# Fitting an antibody to an acidic patch on a hydrolase-like protein

On the beta-lactamase hydrolase-like protein from Pseudovibrio, this antibody Fv covers a helix, the loop leading into it, a neighbouring strand and part of a second helix. The surface mixes acidic side chains with leucine and tyrosines. Nothing here has been measured: all structures and effects on binding are a model's predictions.

Target sequence: MFSNLLQKISGGGGGQLRARQLTEDYWVAGQLYPEDMEKAREQGFRSIVCNRPDDEAPNQPTYLEVSGAAEEQGLEHIYIPIGPGTDFAEAGQELIDFLAEAPRPVLAYCRSGNRSTMLWRSINM

Starting antibody: VH: QVQLQQSGPRLVRPSQTLSLTCAISGDSVTKSKTGWNWIRQSPSRGLEWLGYTYYDGSWKNDYAVSVKSRITVNPDTSRNQFTLQLNSVTPEDTALYYCARPFGTPALDYWGQGTLVTVSS VL: QSALTQPASVSGSPGQSITISCTGTSSDVSSIKYVSWYQQHPDKAPKVLLYYVKKRASGVSSRFSGSKSGNTASLTISGLQAEDQADYHCSSVNSKRIFVFGGGTKLTVL

A model of the two together, with the target as the first chain:
Amino acid sequence: MFSNLLQKISGGGGGQLRARQLTEDYWVAGQLYPEDMEKAREQGFRSIVCNRPDDEAPNQPTYLEVSGAAEEQGLEHIYIPIGPGTDFAEAGQELIDFLAEAPRPVLAYCRSGNRSTMLWRSINM
Amino acid sequence: QVQLQQSGPRLVRPSQTLSLTCAISGDSVTKSKTGWNWIRQSPSRGLEWLGYTYYDGSWKNDYAVSVKSRITVNPDTSRNQFTLQLNSVTPEDTALYYCARPFGTPALDYWGQGTLVTVSS
Amino acid sequence: QSALTQPASVSGSPGQSITISCTGTSSDVSSIKYVSWYQQHPDKAPKVLLYYVKKRASGVSSRFSGSKSGNTASLTISGLQAEDQADYHCSSVNSKRIFVFGGGTKLTVL
């Protein structure tokens, strides 16, 4: 378990998710797909945060699709969309509340990971 | 703005097939990963989801177990609509029928106007 | 019996807050996270209020809020108004887009 997490932290290889570590317990990634949820579990993640609003792009998986696969893998999940007009104070508070009980480590995603990073930083400044 | 306009008969005799149509404006029935749903409502059963048709590179369907043997939901891409067929109806199929769809969420946020269908001799 | 249980009726006076519950009937309803809430006035189609437990649909007043705890999702209406008198339905959906509805709750404003 712990060694698998360290292996994933040190880098992505073929068949592993690309994710950037922000802290020991918090990682960010670009778009995740339902089939990535098994890989996320195998890499040691226990919670998924979706920061990408549904319907941003054609062929984008919805939160329902990704989180349904997360459920099948025993991953906790939450939808905190970040888009135009988002109140970061409200979104940040929602993330704080989730993280208070979420099993760790946590993997957050949006299109590229940048919005996920911004939200994380907004509550850790 | 998306609108769903229903049509179809309001009286059907027992053992016949109930057929309803839902015409779509402001959107396409082929919109990817959008379920086109039928729901009915009666005093005894409340709201009851019946089934959908759904495009994801190919057409897929799923139906409520209670009606699965009798129901078909089909798209009609040339007329931008979808239909409900419910075979072998009985008076217990008397209900207010709705078509509905989600819009980027798991909720059914666009509903047709409803069609009250009575099944009786 | 519905897989989602709602009280048959609730009541409140103008200005009060009321809460309507929606409870899964098994431990597998940990996916209560997909609960949506609908308001239905007489002779009208249902109108979505909330989805994913607490996300408000466009144009829905902040007086409507949602929460969950364990296997129960809750709809709270604050500042109760006469026009809030309606039927309220919860629903859940799975990853295959199969829907179930609760039995519905009639809200009476006294």

Antibody residues carry H: for the heavy chain or L: for the light, and are numbered sequentially along each chain. Target residues have no prefix. Each variant is made from the best design so far, called the parent, and compared with it.

## CDR-H1 and CDR-L2

Problem. What follows when H:K33N replaces a lysine in CDR-H1 with asparagine?

Solution. The variant scores far below the parent and is dropped. H:K33 lies against E65 on the target helix and forms a salt bridge with it. The variant has no reliable predicted pose, but a short, neutral amide is probably a poor substitute for that charge pair.

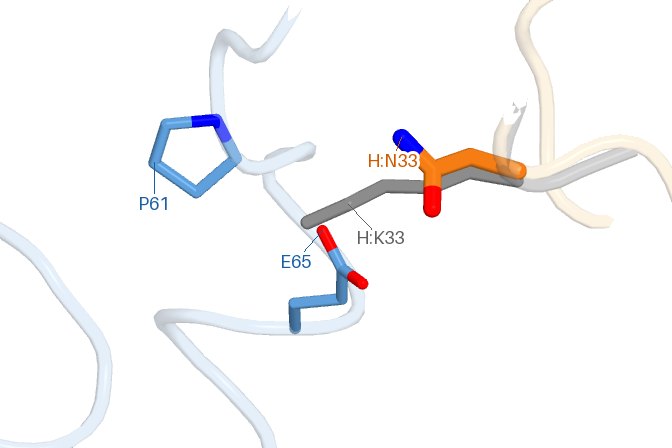
H:K33N overlaid on the parent's pose near P61 and E65, with the old side chain gray, the new one orange and target residues blue. Dashes in these pictures mark polar contacts in a single prediction; the discussion ignores those that don't recur across predictions.

Problem. How does L:Y52K, tyrosine to lysine in CDR-L2, fare?

Solution. It is predicted to be very harmful, so the parent stays. L:Y52 rests against Y63 and Y79 and hydrogen-bonds to the backbone of L64. The variant cannot be placed with confidence. Even on an acidic surface, positive charge apparently cannot replace a ring fitted among other rings.

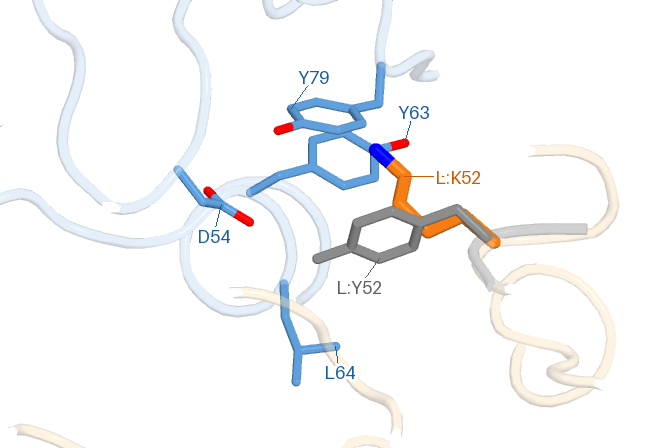
L:Y52K overlaid on the parent's pose, with D54, Y63, L64 and Y79.

Problem. What does H:K33R, exchanging one basic residue for another, do in CDR-H1?

Solution. This variant scores above the parent and replaces it. Arginine keeps the salt bridge to E65, though lysine's packing against that residue is lost. Its flat guanidinium group may pair more favourably with the carboxylate, but the contacts alone do not explain the gain.

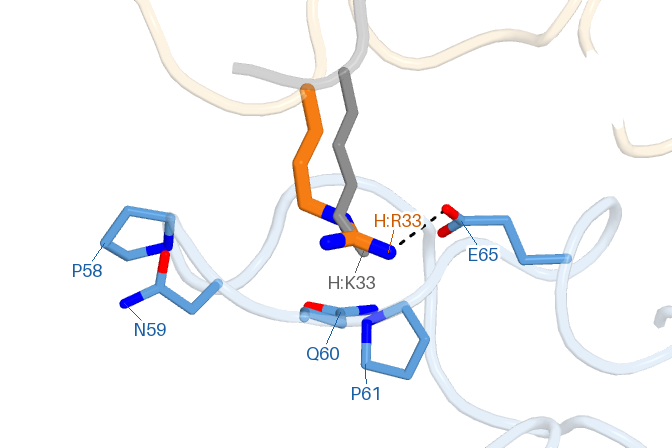
H:K33R with P58, N59, Q60, P61 and E65.

Problem. What happens when L:K54S shortens a CDR-L2 lysine to serine?

Solution. The mutation is predicted to be harmless, scoring about level with the parent, and is not kept. L:K54 leans on E94 and forms a salt bridge with it, whereas serine makes no lasting contact. The bridge may be dispensable because L:K55 also pairs with E94.

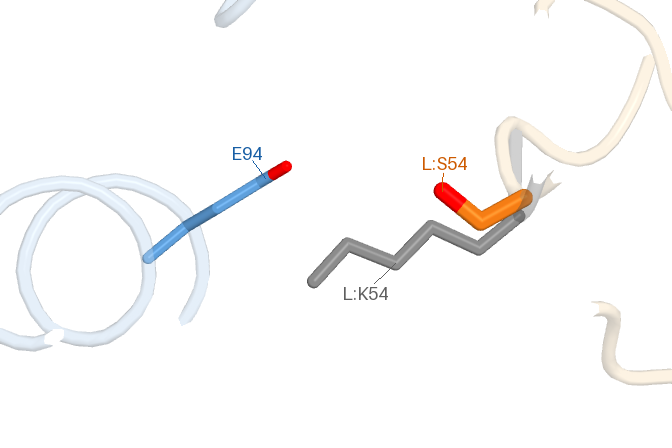
L:K54S with target residue E94.

## Around the target's helix and strand

Problem. How does H:A107E + L:R97Y, which alters both CDR-H3 and CDR-L3, compare?

Solution. The pair is predicted to be helpful, and both mutations join H:K33R in the parent. L:R97 forms a salt bridge with E65; the tyrosine instead hydrogen-bonds to T62 and E65 and lies against L64 and E65. Neither H:A107 nor H:E107 contacts the target steadily.

Elsewhere, H:T105 and L:Y52 gain packing against D54, and H:P106 against L64, while the hydrogen bonds from H:G104 to D55 and from L:K55 to Y79 disappear. Tyrosine plausibly suits this mix of nonpolar and polar groups, but neither mutation is tested alone, so the credit cannot be assigned.

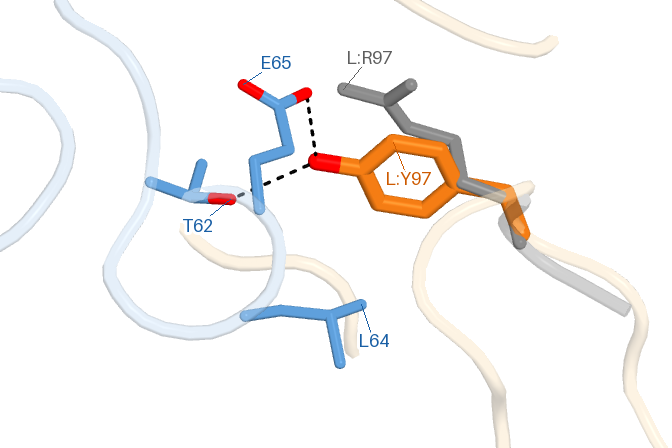
L:R97Y with T62, L64 and E65.

Problem. What is the effect of L:Y34L + L:Y52M, which puts nonaromatic hydrophobic residues in CDR-L1 and CDR-L2?

Solution. The variant scores far below the parent and is discarded. In the parent, L:Y34 covers Y63 and L64 and hydrogen-bonds to S67. L:Y52 sits among D54, Y63, L64 and Y79, with hydrogen bonds to D54 and the L64 backbone. No dependable pose emerges for the variant. Neither new side chain can make such bonds, which may matter, though the two effects cannot be separated.

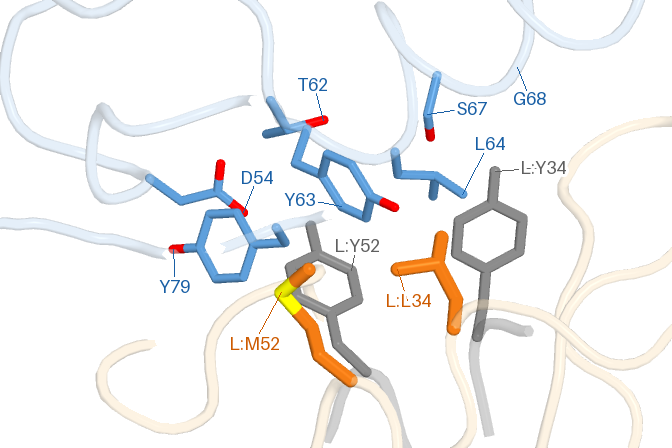
L:Y34L + L:Y52M overlaid on the parent's pose, with target residues including D54, Y63, L64, S67 and Y79.

Problem. What if L:Y34F removes just the hydroxyl from the CDR-L1 tyrosine?

Solution. This is predicted to be very harmful, and tyrosine stays. The model cannot settle on a binding arrangement. Phenylalanine could in principle still cover Y63 and L64, so the missing hydrogen bond to S67 is the likeliest cause.

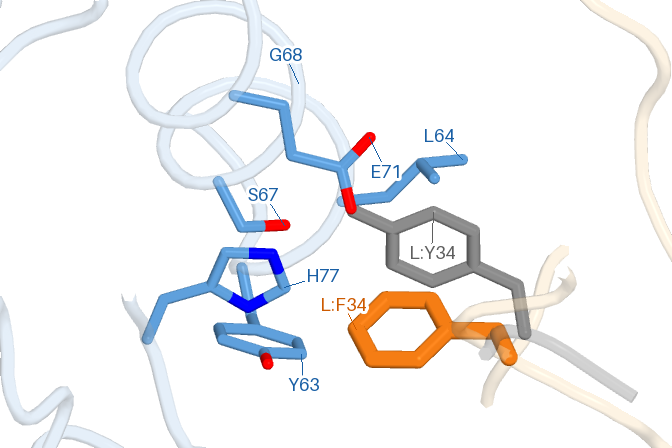
L:Y34F overlaid on the parent's pose, with target residues including Y63, L64, S67 and G68.

Problem. Where does L:K55W + L:N94I, with tryptophan in CDR-L2 and isoleucine in CDR-L3, leave the design?

Solution. About where it was: the pair is predicted to be harmless and is not carried forward. Tryptophan keeps the packing of L:K55 against Y79 and P81 but loses the salt bridge to E94. L:N94 only grazes L64, and isoleucine has no consistent contact. L:Y97 also loses its hydrogen bond to T62. The retained packing, with L:K54 still available to E94, may be enough, although the mutations could also offset each other.

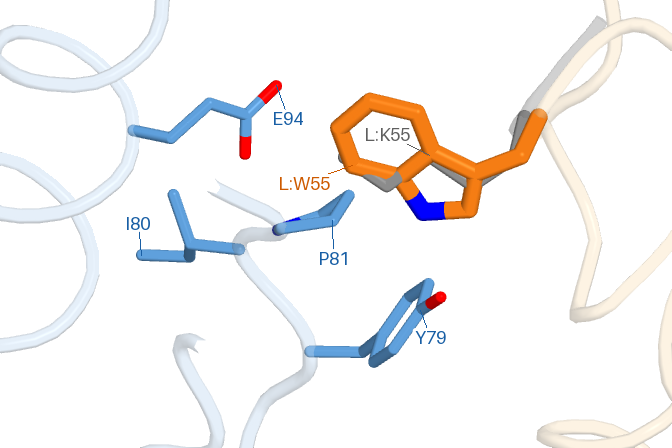
L:K55W with Y79, I80, P81 and E94.

Problem. How does the design respond to H:R33Q, a glutamine in CDR-H1?

Solution. It scores far below the parent, which keeps its arginine. In this parent, H:R33 rests on N59 as well as pairing with E65. The variant's placement is uncertain. Both neutral amides tried here do badly, while lysine and arginine form the salt bridge, which suggests that positive charge is the requirement.

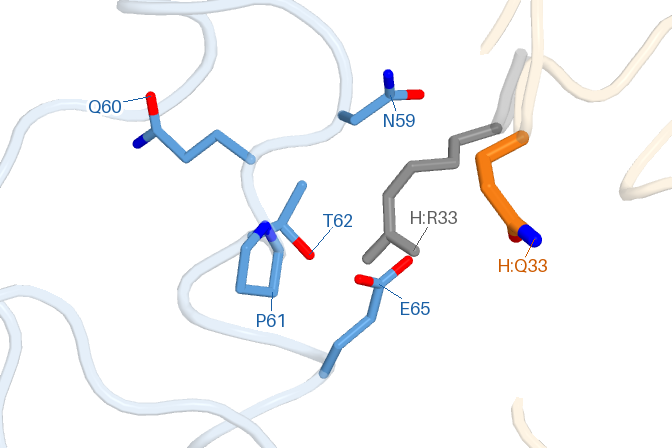
H:R33Q overlaid on the parent's pose, with N59, Q60, P61, T62 and E65.

Problem. What comes of L:S95D, serine to aspartate in CDR-L3?

Solution. The mutation is predicted to be very harmful and is left out. L:S95 only brushes L64, E65 and G68, yet the variant has no trustworthy pose. A larger, negative side chain may crowd the helix or be repelled by E65. A position with little contact can still restrict what fits there.

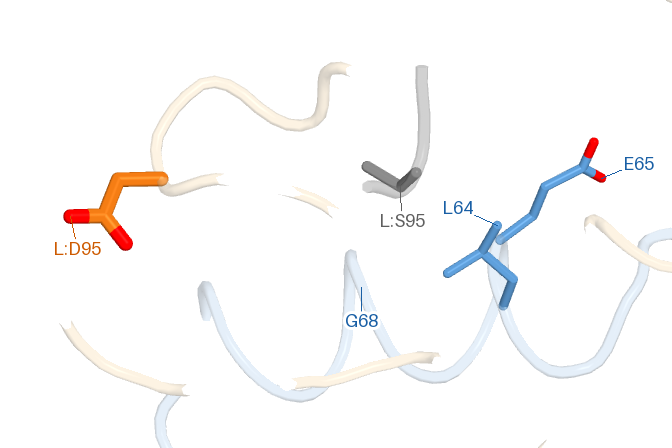
L:S95D overlaid on the parent's pose, with L64, E65 and G68.

## CDR-L2 and the target's tyrosines

Problem. How does L:Y52V, with its small, branched side chain, perform?

Solution. It scores far below the parent and is set aside. Valine keeps the packing against Y79 but loses that against D54, Y63 and L64, along with the tyrosine's hydrogen bonds. H:R33 loses its contact with N59, and L:Y97 its hydrogen bond to E65. Meanwhile H:K31 gains a salt bridge to D55, and L:K33 pairs with E76 and lies against H77. The antibody seems to shift, and its new contacts do not appear to repay the losses.

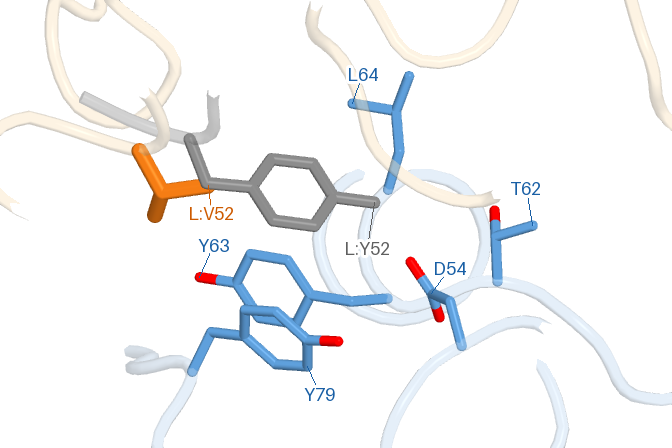
L:Y52V with D54, T62, Y63, L64 and Y79.

Problem. And what of L:Y52F at the same position?

Solution. Phenylalanine is predicted to be harmful, and the parent is unchanged. The ring still meets Y63 and Y79, but the hydrogen bonds and packing with D54 and L64 are gone. The H:R33 contact with N59, the L:K54 bridge to E94 and the L:Y97 hydrogen bond to E65 also go. H:K31 and L:K33 gain salt bridges to D55 and E76 respectively, and L:Y34 reaches H77. The penalty is smaller than for valine or lysine, suggesting that ring and hydroxyl each contribute.

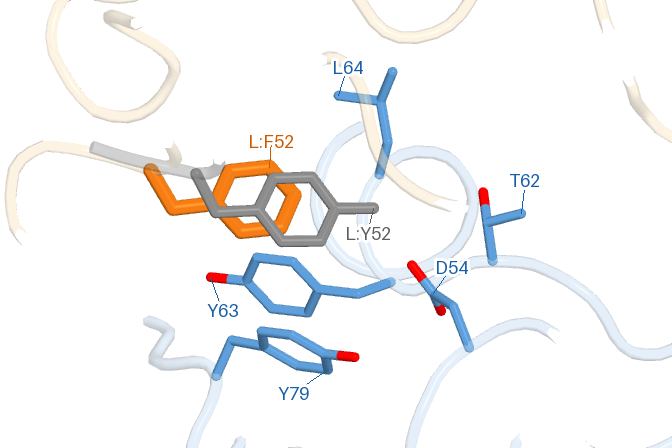
L:Y52F with D54, T62, Y63, L64 and Y79.

## CDR-H3 and CDR-L3

Problem. What happens when H:F103A trims a CDR-H3 phenylalanine to alanine?

Solution. The variant scores above the parent and takes its place. H:F103 has no stable target contact, alanine lightly touches D55, and L:Y52 loses its packing against D54. These changes do not explain the gain. Removing bulk may let the loop settle more easily.

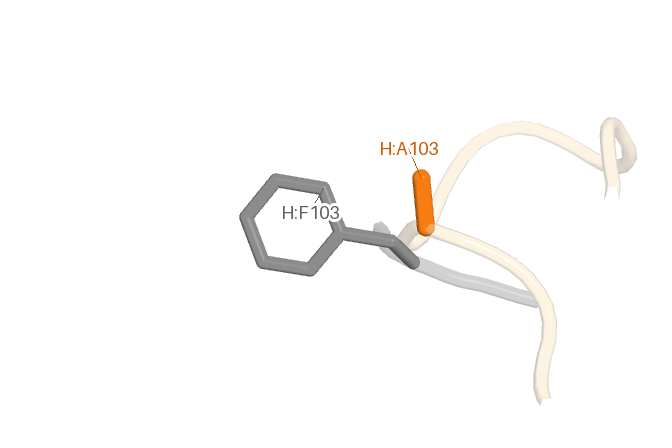
H:F103A, with no target residue close enough to be drawn.

Problem. What does H:G104Y, glycine to tyrosine at the adjacent position, do?

Solution. It is predicted to be very harmful, so glycine remains. H:G104 skims D54, D55 and T62, whereas tyrosine presses against D55. Added contact need not be favourable: the ring may crowd the acidic loop, or CDR-H3 may depend on glycine's backbone freedom.

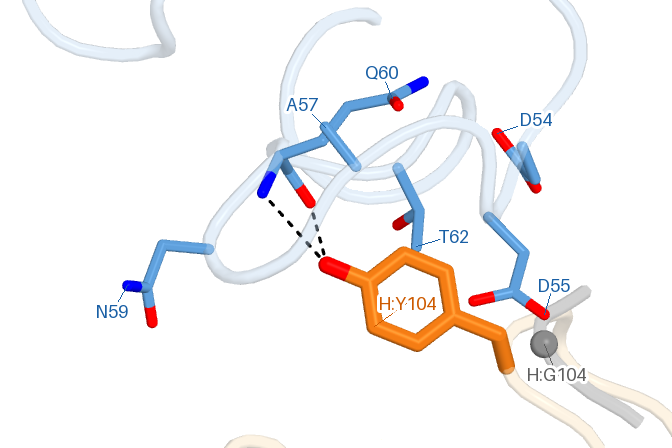
H:G104Y with D54, D55, A57, N59, Q60 and T62.

Problem. How does L:V93W, valine to tryptophan in CDR-L3, turn out?

Solution. The variant scores far below the parent and is not adopted. L:V93 makes a nonpolar contact with L64. With tryptophan the model finds no convincing pose, probably because the large ring does not fit where several antibody side chains already surround that leucine.

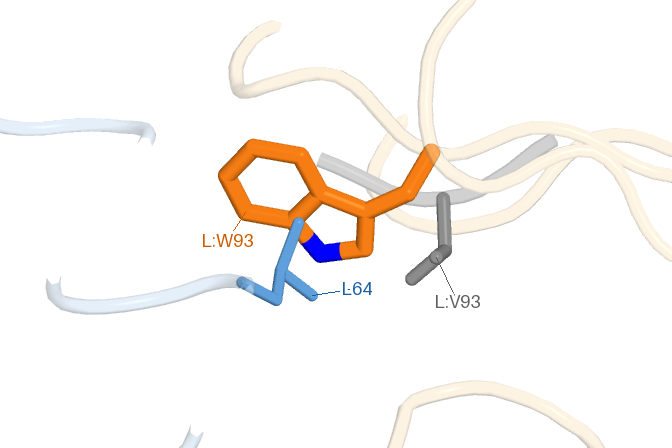
L:V93W overlaid on the parent's pose, with L64.

## The whole interface

The best design carries H:K33R + H:F103A + H:A107E + L:R97Y. It scores far above the starting antibody, and its interface is predicted with confidence.

Final antibody: VH: QVQLQQSGPRLVRPSQTLSLTCAISGDSVTKSRTGWNWIRQSPSRGLEWLGYTYYDGSWKNDYAVSVKSRITVNPDTSRNQFTLQLNSVTPEDTALYYCARPAGTPELDYWGQGTLVTVSS VL: QSALTQPASVSGSPGQSITISCTGTSSDVSSIKYVSWYQQHPDKAPKVLLYYVKKRASGVSSRFSGSKSGNTASLTISGLQAEDQADYHCSSVNSKYIFVFGGGTKLTVL

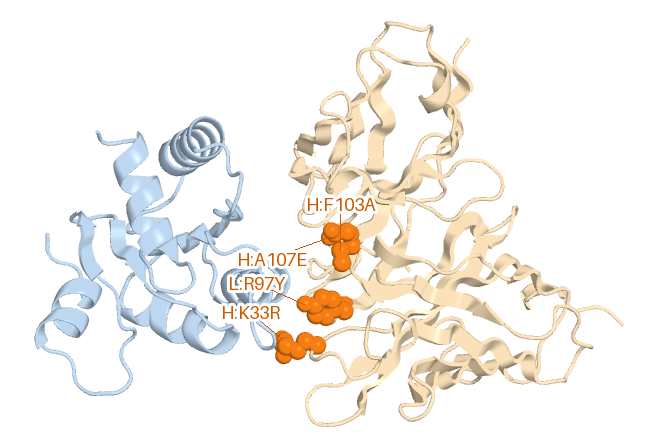
The final complex, with the target pale blue, the antibody pale orange and side chains that differ from the start as orange spheres.

The predictions favour a binder that surrounds L64 and makes polar contacts around it. L:Y34 and L:Y52 appear to carry this centre, and both do best as tyrosine: their rings cover Y63 and L64, with L:Y52 extending to Y79, while they hydrogen-bond to S67, D54 and the L64 backbone. The compact L:V93 and H:P106 also meet L64. L:Y97, favoured together with H:E107, links that packing to T62 and E65.

Opposite E65, the predictions favour a positive residue at H:33, with arginine ahead of lysine. Near D55, they favour small residues, alanine at H:103 and glycine at H:104. The edge at E94 looks more tolerant, since the salt bridge from either L:K54 or L:K55 can go, though removing both is untested.

The changes to avoid, by these predictions, are removing the ring or hydroxyl of L:Y34 or L:Y52, neutralising H:33, placing an acid at L:95, and adding a bulky ring at H:104 or L:93.